The target is UPF0235 protein D5R98_06635 from Desulfonatronovibrio.

Target sequence: MDFLEKIDDSTWRVRILVQPGAKNSEIQGIQENRLKVRIQARPVEGKANKDLCSFLAQAIGIRKSQLQLEKGLTSRQKSILISGVSEDLRKIFIKKYNHFN

Starting minibinder: SEEKEEERKEAIYVIDHYMKDFENGPPEDIEDDEKKFAAFLENNVKEGLLSKKQMKIYKKKFRKLVEKKIEKKKAAQ

Structure prediction before any mutation:
Amino acid sequence: MDFLEKIDDSTWRVRILVQPGAKNSEIQGIQENRLKVRIQARPVEGKANKDLCSFLAQAIGIRKSQLQLEKGLTSRQKSILISGVSEDLRKIFIKKYNHFN
Amino acid sequence: SEEKEEERKEAIYVIDHYMKDFENGPPEDIEDDEKKFAAFLENNVKEGLLSKKQMKIYKKKFRKLVEKKIEKKKAAQ
């Protein structure tokens, strides 16, 4: 699955398409090999990135410190590293978001 | 349903994983970690994946982990 890339046994890269200014923050599904995430924050650059990491951590049930924005600081197309996660947790994430239709 | 029961087991796995990672991790963002843990539990209750009783038990368990980490942080200063 192209939106989620394994870096090593406990580190993954998630490719994201951000839609800022939404009425509610939510994970919408997969679009063009990216996890599409609506963020309530306005499109003020720093605010949207902070809200994305905060929301994503809460949504998938990991600590915010396990997320690091890798690429796309000013882009709606972002890459985030997720660290300290087991293979079983990865399988749960994949299963959950593959049924996000 | 069988699918719903599997989702409940997976939710428990994620909760346990969060607590384990918090316990073993550095003492940064403790207050935010607890706030987000509580919100995650509340969302699982809303989705029918966790009971209110289970949520209260997990909140108490996590609070003990928080207190231990705060004490460890103070001792290291």
């Amino acid at each position: 699955m192209d939106f989620l890339e394994k870096i090593d046994d406990s580190t993954w890269r998630v490719r994201i398409l951000v839609q800022p200014g939404a009425k509610n923050s939510e994970i919408q599904g997969i679009q063009e090999n990216r996890l599409k995430v609506r963020i309530q924050a306005r499109p003020v650059e720093g605010k949207a990135n902070k809200d994305l990491c905060s929301f994503l951590a809460q949504a998938i049930g990991i600590r915010k410190s396990q997320l690091q924005l890798e690429k796309g600081l000013t882009s709606r197309q972002k890459s985030i590293l997720i660290s300290g996660v087991s293979e079983d947790l990865r399988k749960i994430f994949i299963k959950k978001y593959n049924h996000f239709n | 349903s069988e699918e719903k029961e599997e989702e409940r087991k997976e939710a428990i796995y994620v909760i346990d994983h969060y607590m384990k990672d918090f316990e073993n991790g550095p003492p940064e963002d403790i207050e935010d970690d607890e706030k987000k843990f509580a919100a995650f539990l509340e969302n699982n209750v809303k989705e029918g994946l966790l009971s209110k009783k289970q949520m209260k038990i997990y909140k108490k368990k996590f609070r003990k982990l928080v207190e231990k980490k705060i004490e460890k942080k103070k001792a290291a200063q």

Every structure and binding outcome here comes from computation, not measurement.

## Mutant 1

May I ask whether Y18F reduces the binder's hold on the target?

Prediction: Yes, greatly. In the binder's first helix, Tyr18 rests against target Gly61, Ile62 and Arg63. Phenylalanine lacks the hydroxyl but touches the same residues, so the contacts do not explain the loss. The starting design remains the template, the best design so far.

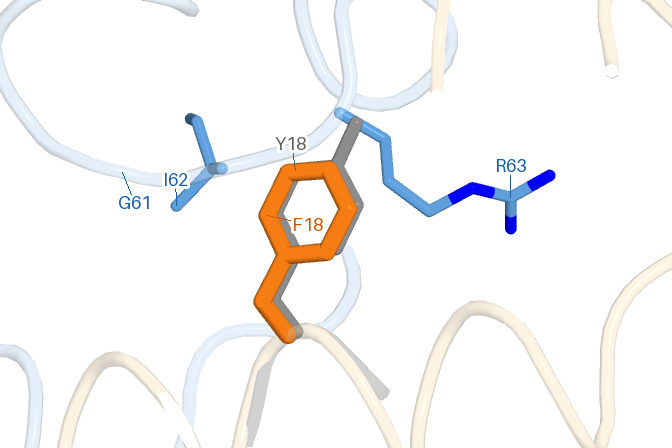
Y18F beside target Gly61, Ile62 and Arg63, with the old side chain gray, the new one orange and target residues blue. These views use one predicted model apiece and draw its polar contacts as dashes; a bond that most other predictions lack is treated as absent in the text.

## Mutant 2

Does the Y18T+D21L mutant hold on more tightly?

Prediction: Seemingly not; its grip loosens sharply. The binder gives up the Tyr18 ring and the Asp21 charge that pairs with target Arg63. Either loss could matter, and no reliable bound structure emerges.

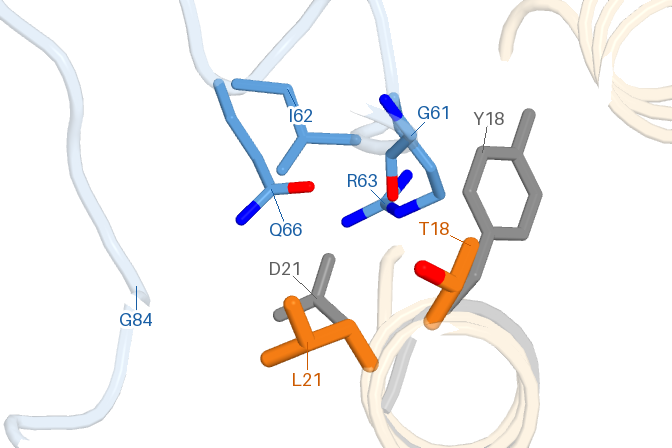
Y18T+D21L overlaid on the template's pose, near target Gly61, Ile62, Arg63 and Gln66.

## Mutant 3

Is binding lower or higher after E6D+V14E?

Prediction: Much lower. Binder Glu6 only grazes target Lys95, whereas binder Val14 nestles against target Gly61, Leu89 and Ile92. A charge in that greasy patch is probably costly, but the mutant's placement is uncertain and neither substitution is tested alone.

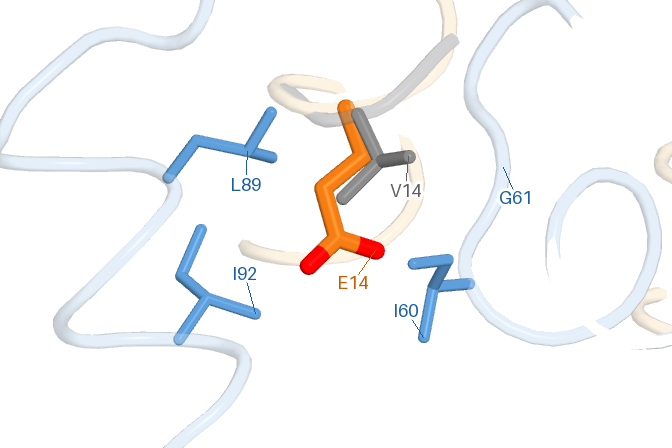
V14E overlaid on the template's pose, near target Gly61, Leu89 and Ile92.

## Mutant 4

How would you characterise the outcome of V14H+H17W?

Prediction: Severely impaired binding. Binder His17 lies against target Val85 and Leu89 and hydrogen-bonds to the Ser86 backbone. Tryptophan may be too bulky there, and histidine too polar to replace binder Val14, though there is no dependable pose to check.

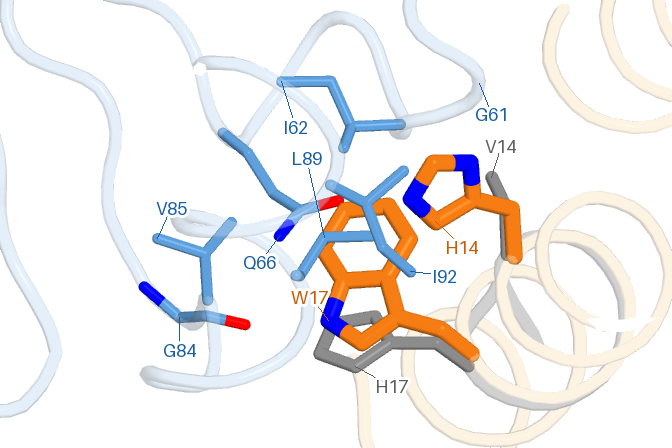
V14H+H17W overlaid on the template's pose, near target Gly61, Val85, Leu89 and Ile92.

## Mutant 5

If H17L+F22W were made, would it lose grip?

Prediction: Yes, its grip would loosen greatly. Leucine cannot reproduce binder His17's hydrogen bond, and tryptophan enlarges the ring that binder Phe22 sets against target Arg63. With the binding mode unresolved, both remain plausible causes.

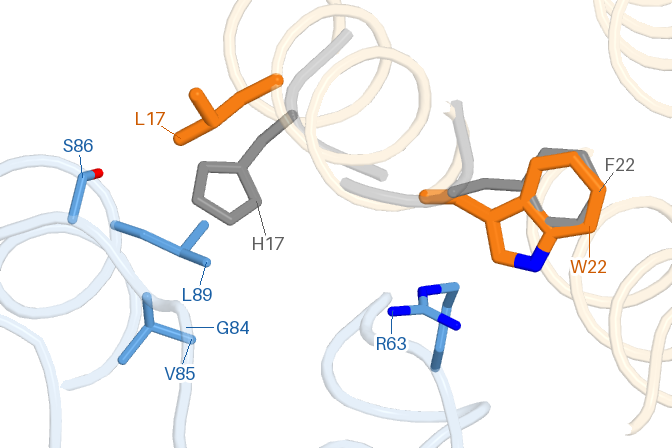
H17L+F22W overlaid on the template's pose, near target Arg63, Val85, Ser86 and Leu89.

## Mutant 6

Does Y18F+D21I reduce how well the binder holds on?

Prediction: Yes, the hold is much reduced. Isoleucine cannot replace binder Asp21's salt bridge to target Arg63, and no trustworthy pose is found. Y18F alone already does badly on this template, so the cost of D21I is unclear.

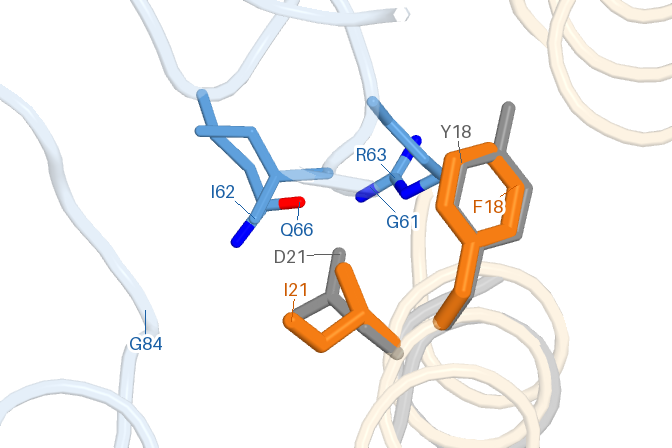
Y18F+D21I overlaid on the template's pose, near target Gly61, Ile62, Arg63 and Gln66.

## Mutant 7

Does the D21S mutant hold on more tightly?

Prediction: Seemingly yes. Binder position 21 trades its salt bridge with target Arg63 for hydrogen bonds to both Arg63 and Gln66. A small hydroxyl appears to suit this polar spot, even though binder Ala39 loses touch with target Gln58. This mutant becomes the template.

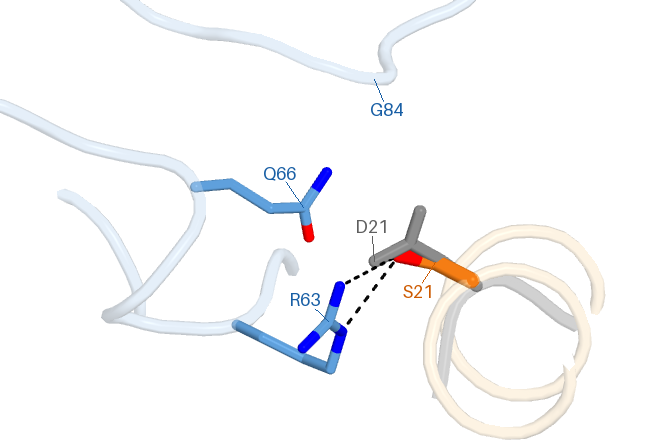
D21S beside target Arg63, Gln66 and Gly84.

## Mutant 8

Is binding lower or higher after Y18L+F40E?

Prediction: Far lower. Binder Tyr18 and Phe40, from the first and second helices, both meet target Gly61. Removing both rings and adding a charge probably spoils that packing, although the mutant cannot be placed reliably.

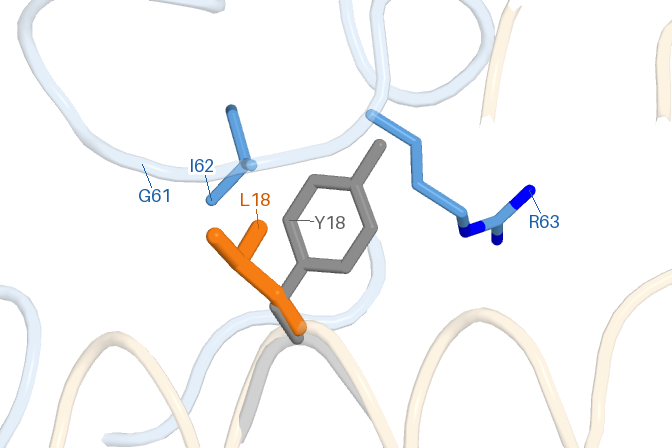
Y18L overlaid on the template's pose, near target Gly61, Ile62 and Arg63.

## Mutant 9

How would you characterise the outcome of Y13F+S21N?

Prediction: Impaired binding. Binder Phe13 still covers target Asp88, Leu89 and Ile92 but loses tyrosine's hydrogen bond to Ser86. Binder Asn21 touches target Gln66 and bonds to the Gly84 backbone, giving up serine's bonds to Arg63 and Gln66. These losses may outweigh the gains, which include a backbone bond from binder Pro26 to target Arg63.

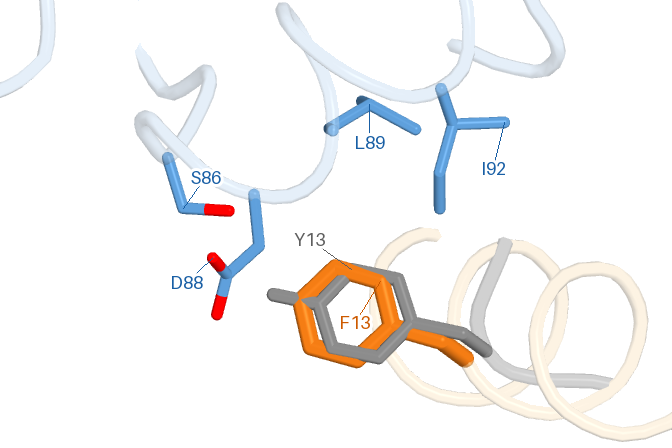
Y13F beside target Ser86, Asp88, Leu89 and Ile92.

## Mutant 10

If Y18Q+K36R were made, would it lose grip?

Prediction: Yes, its grip would loosen. Binder Gln18 leaves the target's Gly61–Arg63 loop to hydrogen-bond with Gln58. Binder position 36 swaps a backbone bond to target Gln58 for a salt bridge with Asp51 and contact with Ser54 and Gln58. The binder shifts, pulling its Val14 off target Gly61 and Leu89 and breaking its Tyr13 bond to target Ser86.

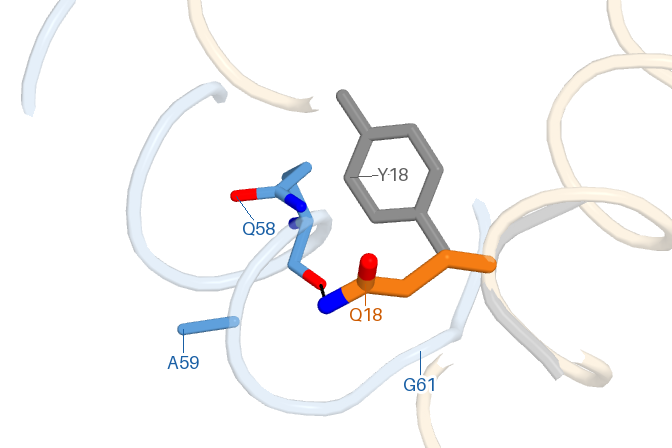
Y18Q near target Gln58, Ala59 and Gly61, with the old binder overlaid on the new pose.

## Mutant 11

May I ask whether Y18Q alone reduces the hold?

Prediction: Yes, greatly. Binder Gln18 again turns to target Gln58, and the binder shifts with the same losses at its Tyr13 and Val14. The ring at 18 thus seems to keep the binder in register. The milder loss in the previous mutant suggests that K36R partly compensates, perhaps through its salt bridge.

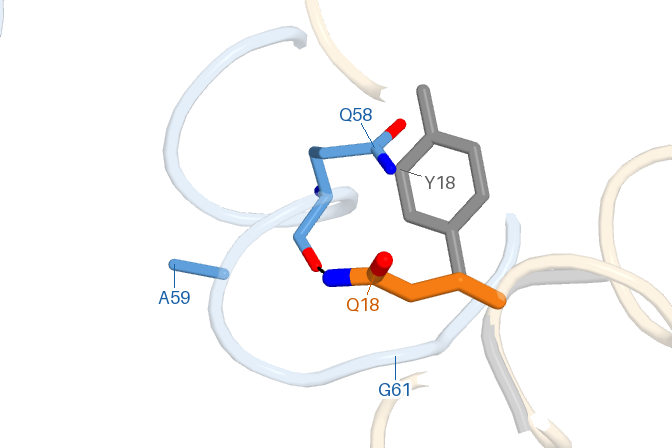
Y18Q near target Gln58, Ala59 and Gly61, with the old binder overlaid on the new pose.

## Mutant 12

Does the S21V+E28R mutant hold on more tightly?

Prediction: Seemingly not; its grip loosens sharply. Valine lacks the hydroxyl with which binder Ser21 engages target Arg63 and Gln66. Binder Glu28 has no lasting contact, but reversing its charge might repel target Arg63 and Lys64. Without a settled pose, both explanations are tentative.

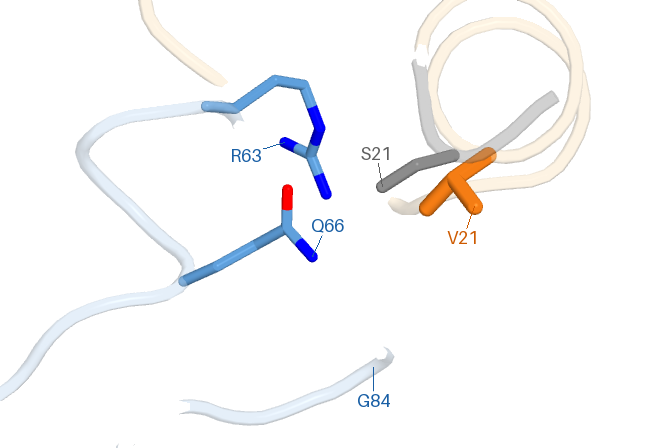
S21V overlaid on the template's pose, near target Arg63, Gln66 and Gly84.

## Mutant 13

Is binding lower or higher after H17K+F40L?

Prediction: Lower. Flexible binder Lys17 keeps none of histidine's steady contacts with target Val85, Ser86 and Leu89, and binder Leu40 only brushes target Gly61. Gains elsewhere, including a salt bridge from binder Asp29 to target Lys64, apparently cannot make up for the rings.

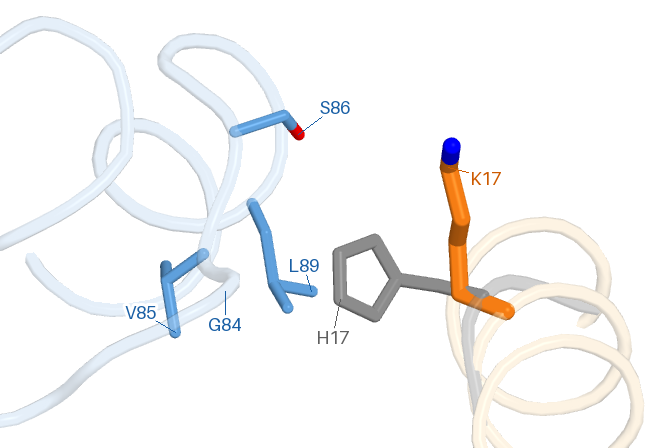
H17K beside target Gly84, Val85, Ser86 and Leu89.

## Mutant 14

How would you characterise the outcome of Y18F+D29E?

Prediction: Improved binding. Binder Phe18 keeps tyrosine's contacts, while the longer Glu29 just reaches target Lys64 and Ser65, where aspartate made no steady contact. Binder Lys36 and Ala39 also settle against target Gln58. Since Y18F alone harms the starting design, its effect may depend on binder Ser21 or Glu29. Both substitutions enter the template.

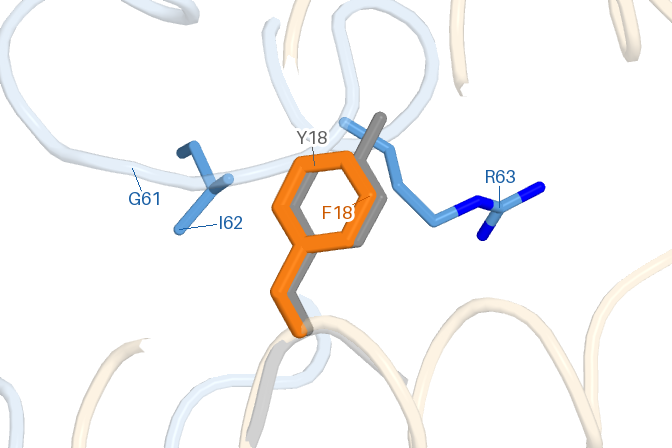
Y18F beside target Gly61, Ile62 and Arg63.

## Mutant 15

If E6Y+F40W were made, would it lose grip?

Prediction: Yes, its grip would loosen greatly. Binder position 6 still only skims target Lys95. Binder Trp40 stays on target Gly61, but binder Val14 and Phe18 lose it, suggesting that the larger ring crowds them out. Binder Lys36 also stops resting against target Ser54, and new backbone bonds to target Arg63 do not compensate.

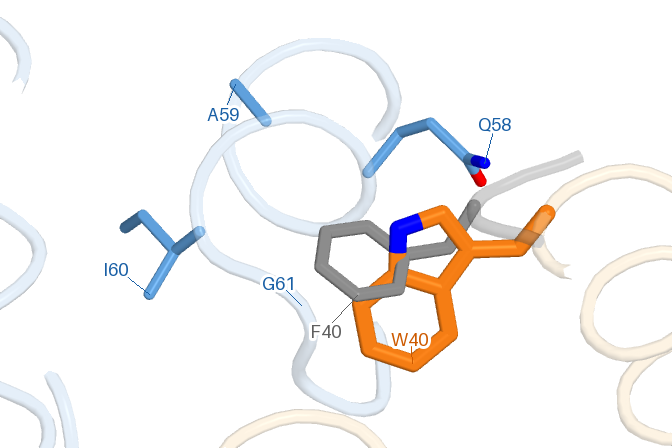
F40W beside target Gln58, Ala59, Ile60 and Gly61.

## Mutant 16

Does G25A+K73A reduce how well the binder holds on?

Prediction: No, the hold becomes firmer. In a binder loop, Ala25 rests against target Arg63, which glycine hardly reached. Binder Glu29 gains a salt bridge to that arginine and a hydrogen bond to target Ser65, and binder Asp32 meets target Lys64. Position 73, in the binder's third helix, has no steady contact either way, though an indirect contribution is possible. Both substitutions enter the template.

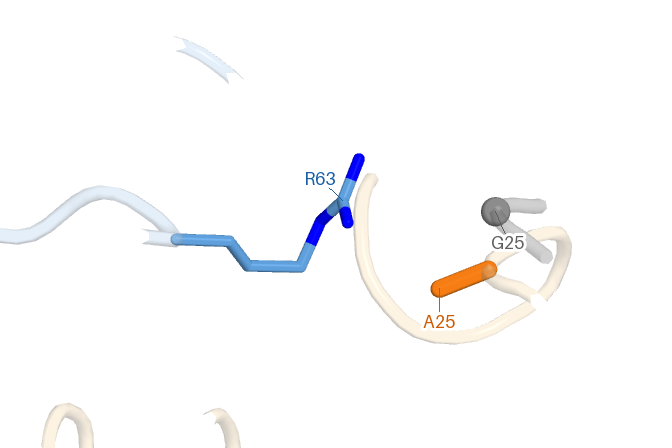
G25A beside target Arg63.

## Mutant 17

Does the E29F+E47Y mutant hold on more tightly?

Prediction: Seemingly not; its grip loosens sharply. In the binder's second helix, Glu29 and Glu47 pair with target Arg63 and Lys96 respectively. Uncharged rings cannot form those salt bridges, a likely reason for the loss, though the new pose is uncertain.

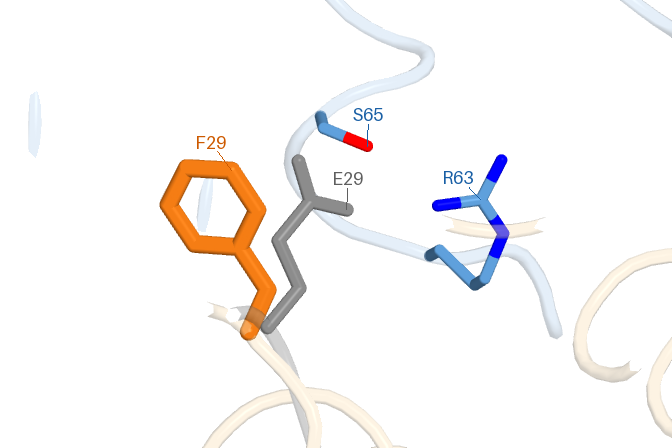
E29F overlaid on the template's pose, near target Arg63 and Ser65.

## Mutant 18

Is binding lower or higher after E6W+F18H?

Prediction: Much lower. The smaller, more polar histidine may cover the target's Gly61–Arg63 loop less well than binder Phe18, while E6W removes a negative charge near target Lys95. No convincing complex emerges, and the two effects cannot be separated.

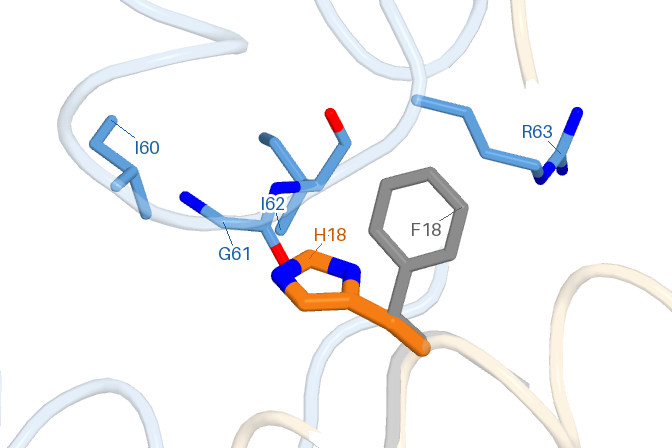
F18H overlaid on the template's pose, near target Ile60, Gly61, Ile62 and Arg63.

## What does this target want from a binder?

The best design carries Y18F+D21S+G25A+D29E+K73A and is predicted to bind far better than the starting design.

Final sequence: SEEKEEERKEAIYVIDHFMKSFENAPPEEIEDDEKKFAAFLENNVKEGLLSKKQMKIYKKKFRKLVEKKIEKAKAAQ

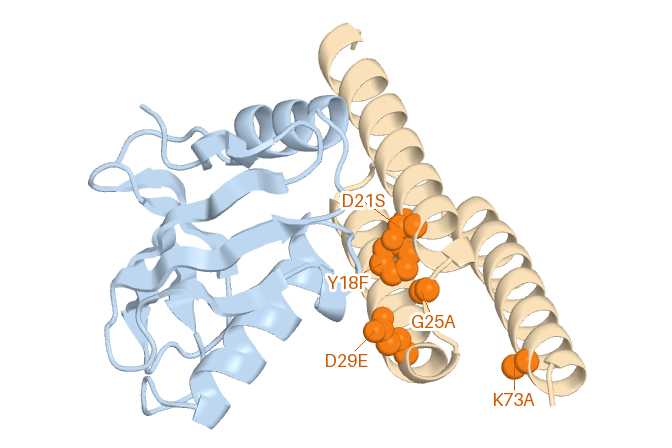
The final complex, with the target pale blue, the binder pale orange and side chains that differ from the start as orange spheres.

The predictions favor a binder that covers target Leu89 and Ile92 with its Tyr13 and a small, nonpolar Val14, while its Tyr13 and His17 hydrogen-bond to target Ser86. Around target Gly61, they favor phenylalanine at binder position 40 and, depending on the other substitutions, phenylalanine or tyrosine at 18.

They also favor surrounding target Arg63 with a small hydroxyl at binder position 21, a methyl at 25 and acidic side chains at 29 and 33. Binder Glu10 and Glu47 add modelled salt bridges to target Lys95 and Lys96.

The predictions argue against glutamine at binder position 18. With less certainty, because the substitutions come in pairs, they also disfavor threonine, leucine or histidine there, polar residues at 14, replacing His17 or Phe40, greasy residues at 21, and rings in place of the acids at 29 and 47.